# A helical minibinder on a PIN-family toxin

The starting design is a minibinder of 68 residues that lays its first and third helices against a putative PIN-family toxin, part of a toxin-antitoxin system from an Anaerolineae bacterium.

Target sequence: MEIVALIDTNVWVSALINPHGFPAKTRDAWLAGRYKIVVSKPLLEELEDVLHRPRIQQKFGVTEAQAEELLLLITERATPVEISGELHLCRDPRDNCWKQPSSAVATRIVSRDEDITRDQELLAQLKKRRIKAVTVSRFLAELEE

Starting binder: DEFDRYFRTLNRRLPPFITSPASERLVRERMAAWRARLAPRIGRISSDQLWIAWVELVRETHAALLAQ

From helix 1, the binder's Arg12 and Arg13 form salt bridges with the target's Glu48 and Glu68, while Phe17 rests against target Leu72. Along helix 3, the binder's Trp51 lies among target Val39, Ser40, Lys41, Leu44 and Pro80, and Arg59 hydrogen-bonds to the target backbone around Glu76.

All structures and changes in binding described here come from prediction, not measurement. Each variant is built on, and compared with, the template: the best design up to that point.

## Position 12 and the outlying helix positions

Following Arg12Lys, the binder is predicted to bind the target more weakly. The arginine forms salt bridges with target Glu48 and Glu68, whereas the lysine hydrogen-bonds to His52 and simply lies against His52 and Glu68. New contacts elsewhere are mixed: binder Ser47 hydrogen-bonds to target Lys41, but binder Asp48 nears the like-charged Glu82. Positive charge alone seems insufficient, perhaps because arginine's broad guanidinium group reaches carboxylates that lysine misses.

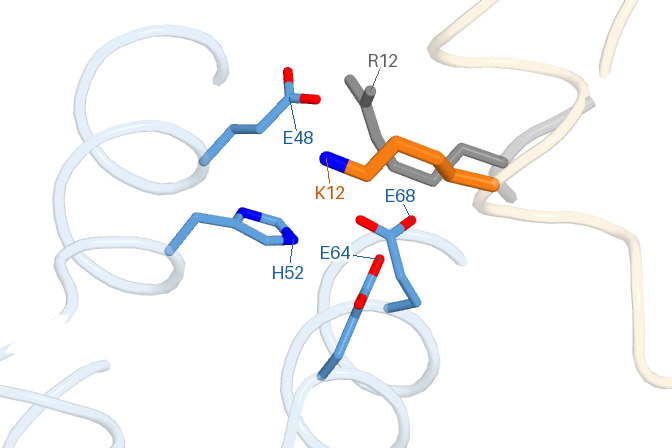
Arg12Lys near target Glu48, His52, Glu64 and Glu68, with the old side chain gray, the new one orange and target residues blue. These views use one predicted model apiece and draw its polar contacts as dashes; a bond that most other predictions lack is treated as absent in the text.

If Glu29Asp and Ala53Ser were made together, binding would probably be improved. Neither position, in helices 2 and 3 respectively, keeps in contact with the target before or after. The only new feature is binder Asp48 approaching target Glu82, so the contacts do not explain the gain. This variant becomes the template.

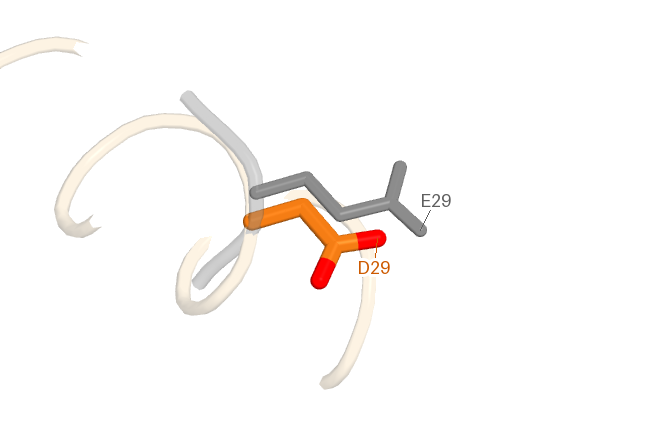
Glu29Asp, with no target residue close enough to draw.

## The contact faces of helices 3 and 1

Following Ile52Ala, the complex shows greatly impaired binding in the prediction. The binder's isoleucine rests against the ring of target Pro80, and with alanine the binder can no longer be placed reliably. A methyl group is presumably too small to maintain this nonpolar contact. The template keeps Ile52.

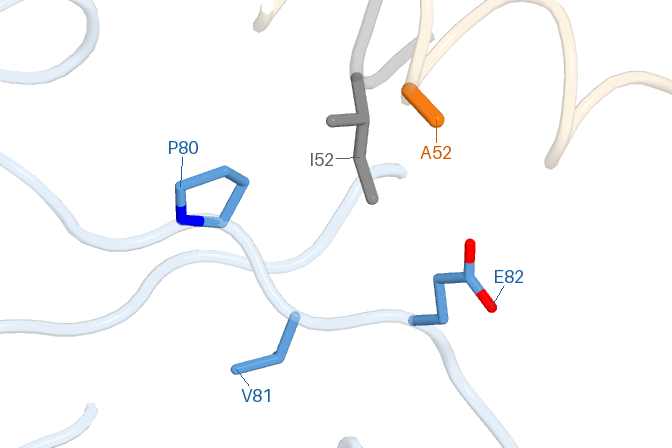
Ile52Ala near target Pro80, Val81 and Glu82.

Following Arg5Ile and Arg13Gln, the binder is expected to bind much more weakly, and its position becomes uncertain. Binder Arg5 pairs with target Glu45, though it also sits near the positive Lys41. Arg13 pairs with Glu48 and Glu68 and lies against Leu71 and Leu72. Both replacements remove positive charge facing acidic residues, but this variant cannot divide the loss between them.

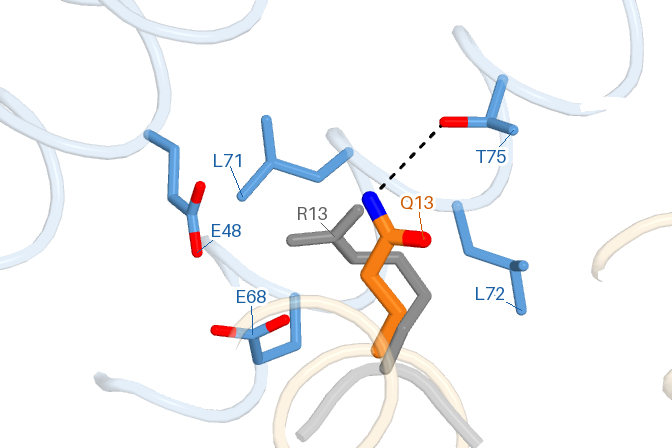
Arg13Gln near target Glu48, Glu68, Leu71, Leu72 and Thr75.

## Around Lys41 and the neighboring acidic patch

With Glu2Gln, Tyr6Ala and Ser46Asn, binding would probably be compromised. Binder Glu2 and Tyr6 graze target Lys41, and their replacements lose that touch. In the loop, Asn46 brushes target Glu82 just as serine does. Binder Arg5 is no longer near Lys41, yet this apparent relief brings no net benefit. Light peripheral contacts may matter, although no single cause is isolated.

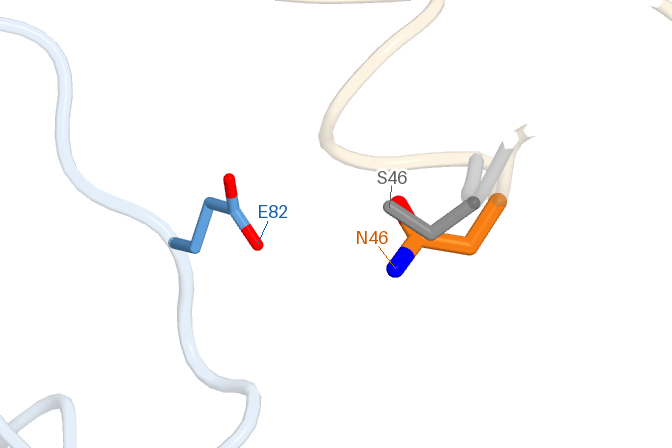
Ser46Asn beside target Glu82.

Following Arg12Ser and Ser47Ala, the modelled complex shows severely impaired binding and has no dependable arrangement. In this template, binder Arg12 lies against target His52 and forms a salt bridge with Glu68, while Ser47 only skims Lys41. Serine at position 12 has neither arginine's reach nor its charge, making it the likelier cause, though Ala47 may contribute.

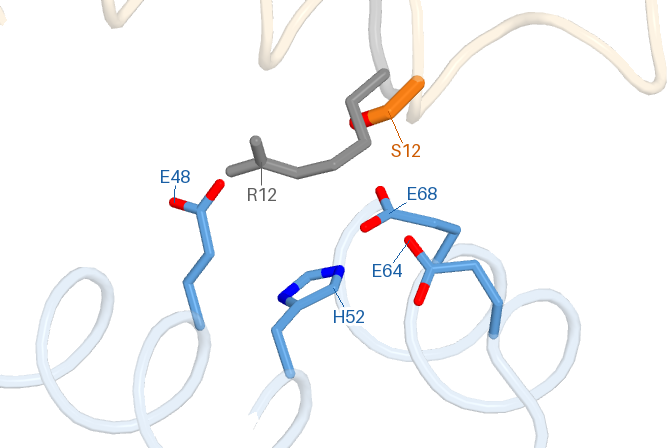
Arg12Ser near target Glu48, His52, Glu64 and Glu68.

## The Leu72 contact and positions off the interface

Following Phe17Tyr, Leu38Met and Ile42Leu, the binder is predicted to bind more strongly. Tyr17 preserves the aromatic contact with target Leu72, and its hydroxyl gains no evident partner. Binder positions 38, in helix 2, and 42, in a loop, stay off the target. The contacts leave the improvement unexplained, and all three replacements enter the template together.

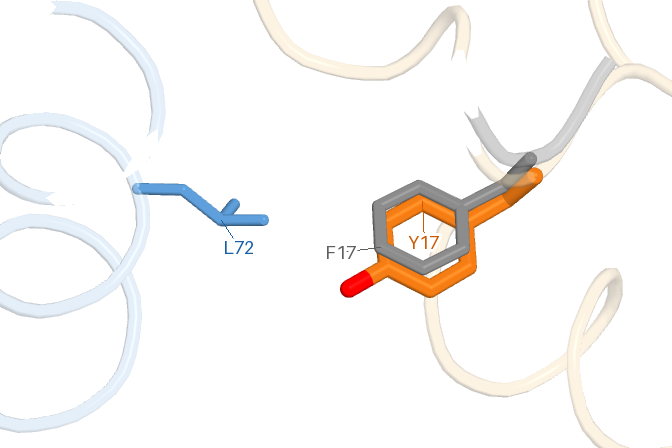
Phe17Tyr beside target Leu72.

If Asn11Leu were made, binding would probably be improved. Neither side chain has a lasting contact with the target. Leucine favors helices more than asparagine does, so it may steady the stretch of helix 1 that presents Arg12 and Arg13, although that is only an inference. Leu11 is carried forward.

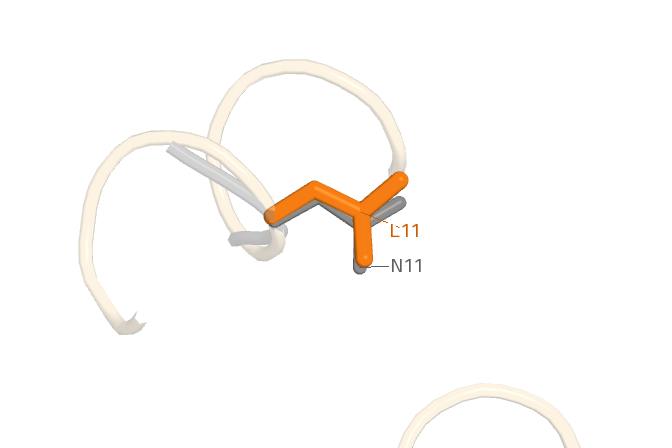
Asn11Leu, with no target residue near enough to be shown.

## The glutamate cluster and the Thr75 region

Following Arg13Asp and Arg59Ser, predicted binding is heavily impaired, and no reliable placement emerges. Besides its salt bridges and leucine contacts, binder Arg13 hydrogen-bonds to target Thr75 in this template. Arg59 bonds to the backbone of target Thr75, Glu76 and Ala78. Aspartate would bring negative charge toward Glu48 and Glu68, and serine is probably too short to reach that backbone, so both helices stand to lose their hold.

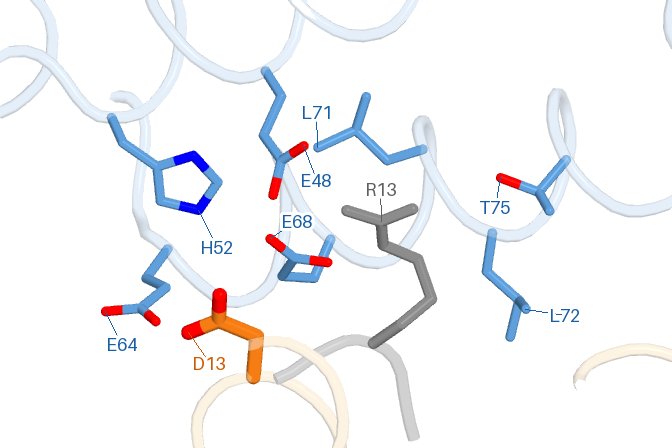
Arg13Asp, laid onto the template's pose, near target Glu48, His52, Glu64, Glu68, Leu71, Leu72 and Thr75.

Following Thr9Arg, the binder is expected to bind about as strongly as before. Threonine only brushes target Glu48, whereas arginine forms salt bridges with Glu45 and Glu48. Binder Arg12, however, gives up Glu48 and bonds to His52 and Glu64 instead, and Arg5 is no longer close to Lys41. The arginines may be competing for Glu48, so that new salt bridges bring no net gain. The template retains Thr9.

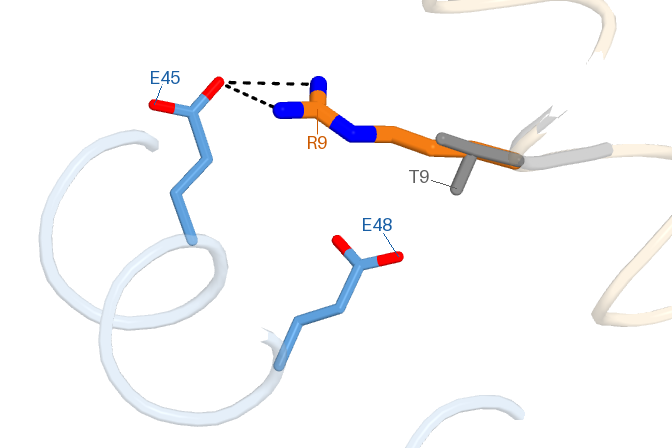
Thr9Arg near target Glu45 and Glu48.

With Arg13Gly, Leu14Met and Arg59Asp, binding would probably be badly compromised. The binder's placement is again unresolved. Glycine removes the side chain that spans the target's glutamates and leucines, and it also tends to loosen helices. Aspartate cannot donate Arg59's hydrogen bonds and would face target Glu76. Any effect of exchanging Leu14, which touches target Leu72, is hidden among these changes.

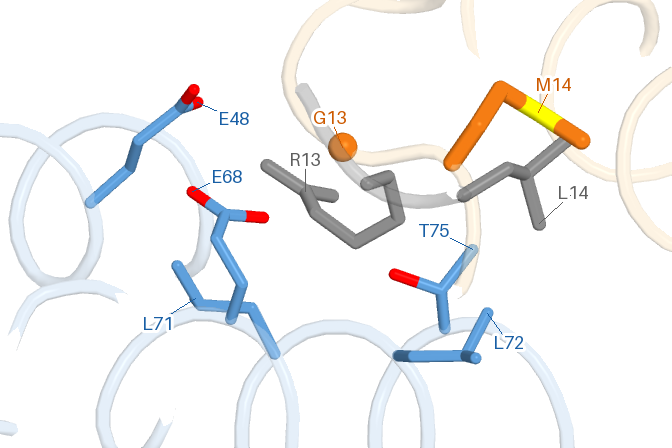
Arg13Gly and Leu14Met, laid onto the template's pose, near target Glu48, Glu68, Leu71, Leu72 and Thr75.

Following Arg13Gln alone, the complex shows greatly impaired binding in the model. Glutamine still touches target Leu72 but loses the salt bridges to Glu48 and Glu68, the contact with Leu71 and the hydrogen bond to Thr75. This isolates position 13 as important in its own right. Arginine appears to suit the mixed surface because its long stem covers the leucines while its charged tip meets the acids.

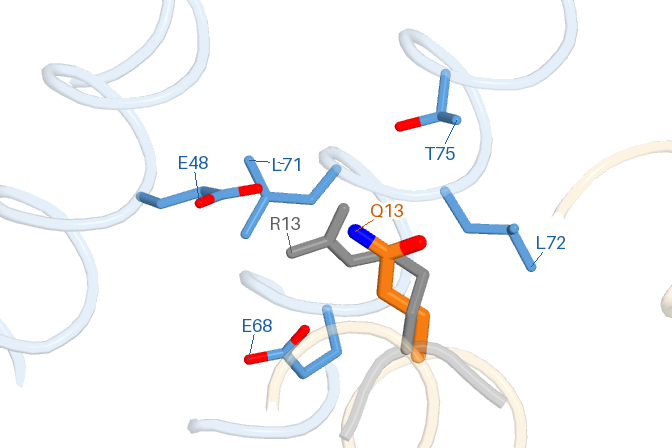
Arg13Gln alone, near target Glu48, Glu68, Leu71, Leu72 and Thr75.

Following Arg13Trp and Ile52Tyr, the binder is predicted to bind more weakly. Tryptophan covers target Glu68, Leu71, Leu72 and Thr75 but forms no salt bridge. Tyrosine contacts target Pro80 and Val81 and hydrogen-bonds to the Glu82 backbone. Elsewhere, binder His62 gains contact with Leu72, and binder Asp48 loses its bond to the Ile83 backbone. The loss is milder than with Arg13Gln, suggesting that one or both rings partly make up for the missing charge.

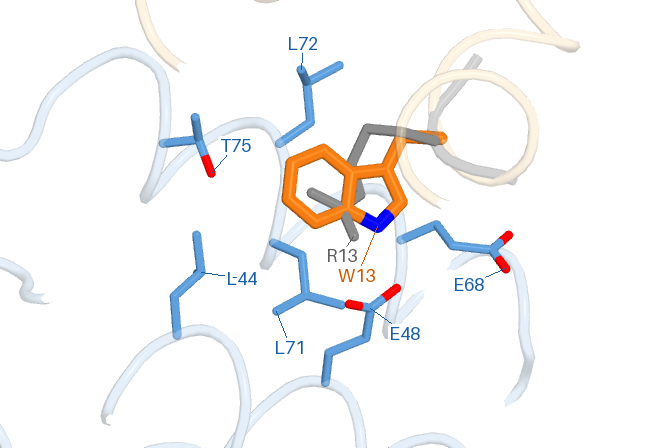
Arg13Trp near target Leu44, Glu48, Glu68, Leu71, Leu72 and Thr75.

## Helix 3 along the target's Ala78–Ile83 loop

If Asp48Ala and Arg59Lys were made, binding would probably be compromised. Binder Ala48 still touches target Glu82 and removes the like-charge clash, but it cannot hydrogen-bond to the Ile83 backbone. Lys59 stays against Glu76 without arginine's bonds to the backbone of Thr75, Glu76 and Ala78. Binder Tyr17 also loses Leu72. The missing backbone bonds plausibly account for the decline, though their separate worth is unknown.

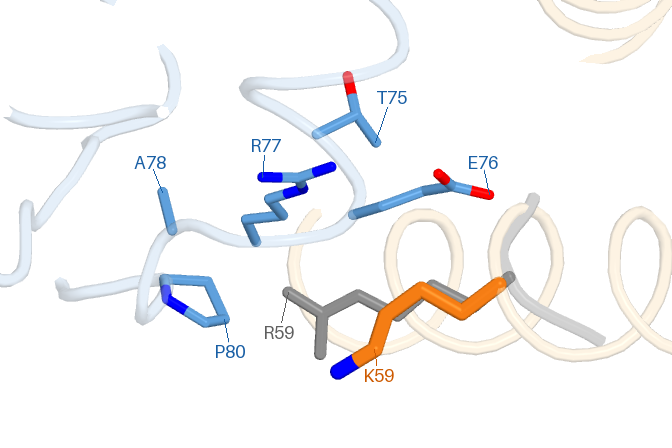
Arg59Lys near target Thr75, Glu76, Arg77, Ala78 and Pro80.

Following Arg13Tyr, Ser46Leu and Val55Tyr, computed binding is severely impaired, with no trustworthy structure for the complex. Tyr13 cannot form the arginine's salt bridges, and Leu46 replaces a serine that only grazes target Glu82. Binder Val55 sits against target Thr75, where a much larger ring could crowd the interface. The shares of lost charge and added bulk cannot be separated.

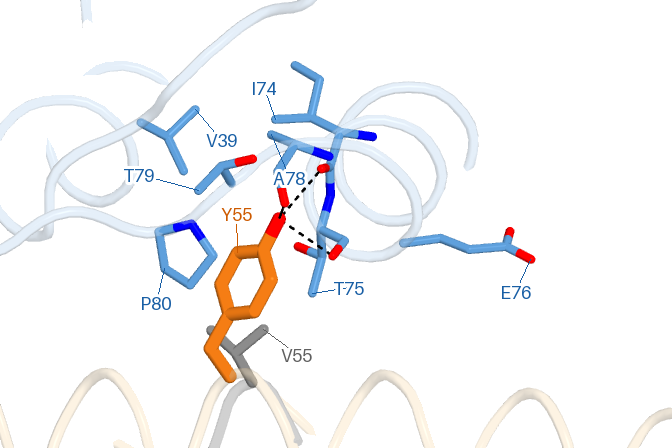
Val55Tyr near target Val39, Ile74, Thr75, Glu76, Ala78, Thr79 and Pro80.

Following Tyr6Asp, Arg12His and Asp48Leu, the binder is expected to bind far more weakly, and its orientation is in doubt. Binder Tyr6 has only a slight contact with target Lys41 to lose. Histidine, shorter than arginine and mostly neutral, is a poor substitute in the salt bridge to target Glu48. Leucine cannot supply binder Asp48's hydrogen bond to Ile83. Several losses probably combine.

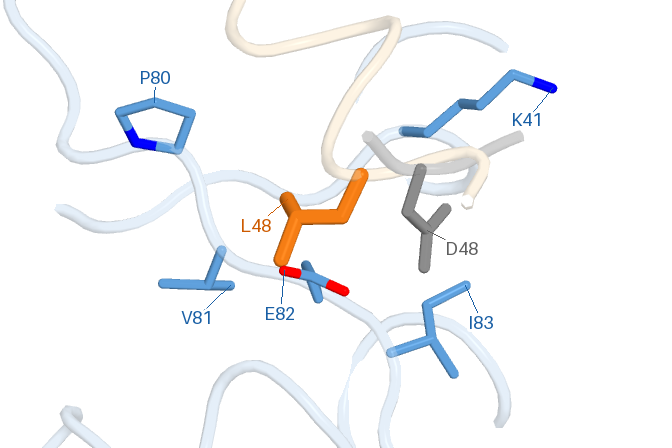
Asp48Leu, laid onto the template's pose, near target Lys41, Pro80, Val81, Glu82 and Ile83.

With Asp48Tyr, Ile52Thr and Trp54His, binding would probably be greatly compromised. Binder Tyr48 lies along target Pro80, Val81 and Glu82, trading the backbone bond at Ile83 for one at Pro80. Thr52 still meets Pro80, but with a smaller, more polar side chain, and His54 loses tryptophan's glancing contact with target Thr75. Reduced nonpolar cover at position 52 would agree with the alanine variant, although it is not isolated here.

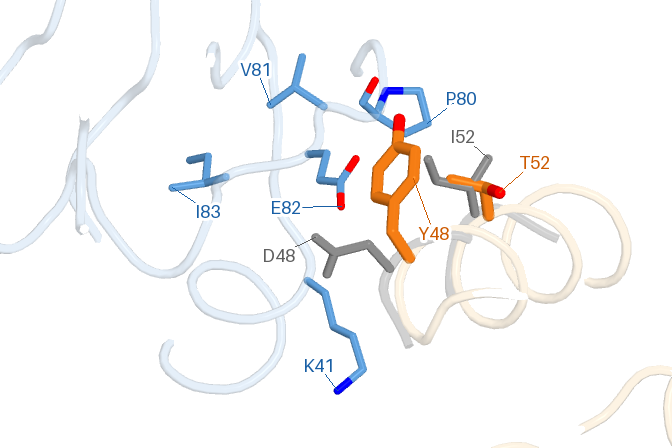
Asp48Tyr and Ile52Thr near target Lys41, Pro80, Val81, Glu82 and Ile83.

## The Val39–Leu44 patch and the surface around His52

Following Trp51Glu, the complex shows greatly impaired binding in the prediction, and the binder finds no well-defined seat. Its indole ring lies against target Val39, Ser40, Lys41, Leu44 and Pro80. Glutamate offers much less surface and would put a charge on a largely nonpolar patch. The nearby positive charge of Lys41 apparently does not compensate.

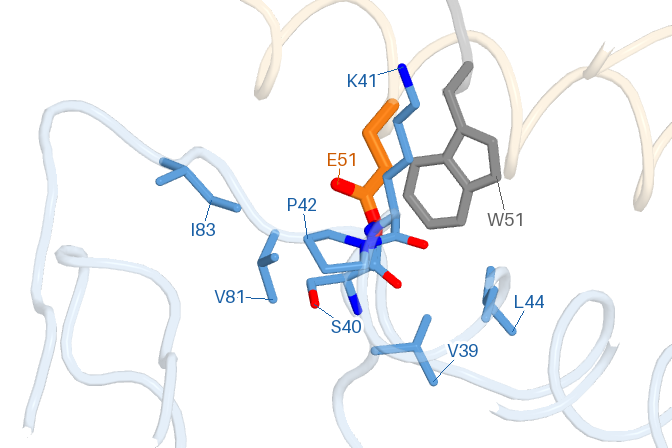
Trp51Glu near target Val39, Ser40, Lys41, Pro42, Leu44, Val81 and Ile83.

Following Arg12Tyr, the binder is predicted to bind much more weakly. Tyrosine keeps contact with target Glu68 but loses His52 and the salt bridge to Glu48, while binder Leu14 comes away from target Leu72. Together with the lysine variant, this suggests that the site favors both arginine's charge and its shape. The template is unchanged.

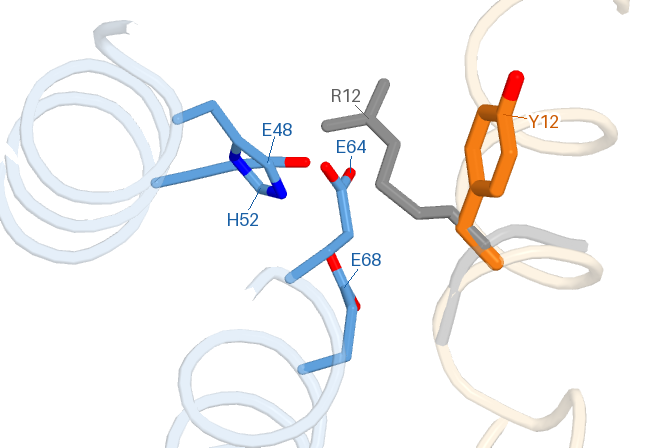
Arg12Tyr near target Glu48, His52, Glu64 and Glu68.

## What this target wants from a binder

The best design overall carries Asn11Leu, Phe17Tyr, Glu29Asp, Leu38Met, Ile42Leu and Ala53Ser. It is predicted to bind far better than the starting design, and its interface is modelled with confidence.

Final binder: DEFDRYFRTLLRRLPPYITSPASERLVRDRMAAWRARMAPRLGRISSDQLWISWVELVRETHAALLAQ

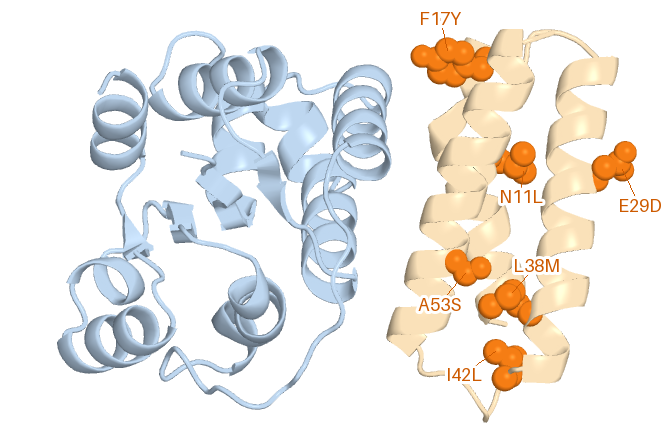
The final complex, with the target pale blue, the binder pale orange and the side chains that differ from the start as orange spheres.

Of the retained replacements, only Tyr17 touches the target, and only Leu11 is tested alone. The predictions thus favor preserving the main contacts while varying the positions around them.

On helix 1, they favor arginine at positions 12 and 13, facing target Glu48 and Glu68, with Leu14 and Tyr17 covering target Leu72. On helix 3, they favor a large aromatic side chain at 51 and a substantial nonpolar one at 52, where both meet target Pro80. Variants with several replacements give more tentative support to Asp48 and Arg59 as partners for the target backbone, and to a compact residue at 55. Binder Val58 and His62 complete the contact with target Thr75 and Glu76 but remain untested.

The predictions argue against exchanging Arg12 or Arg13, even for lysine at 12, against shrinking Ile52, and against an acid in place of Trp51. An extra arginine at position 9, beside a glutamate that already has partners, offers no expected advantage.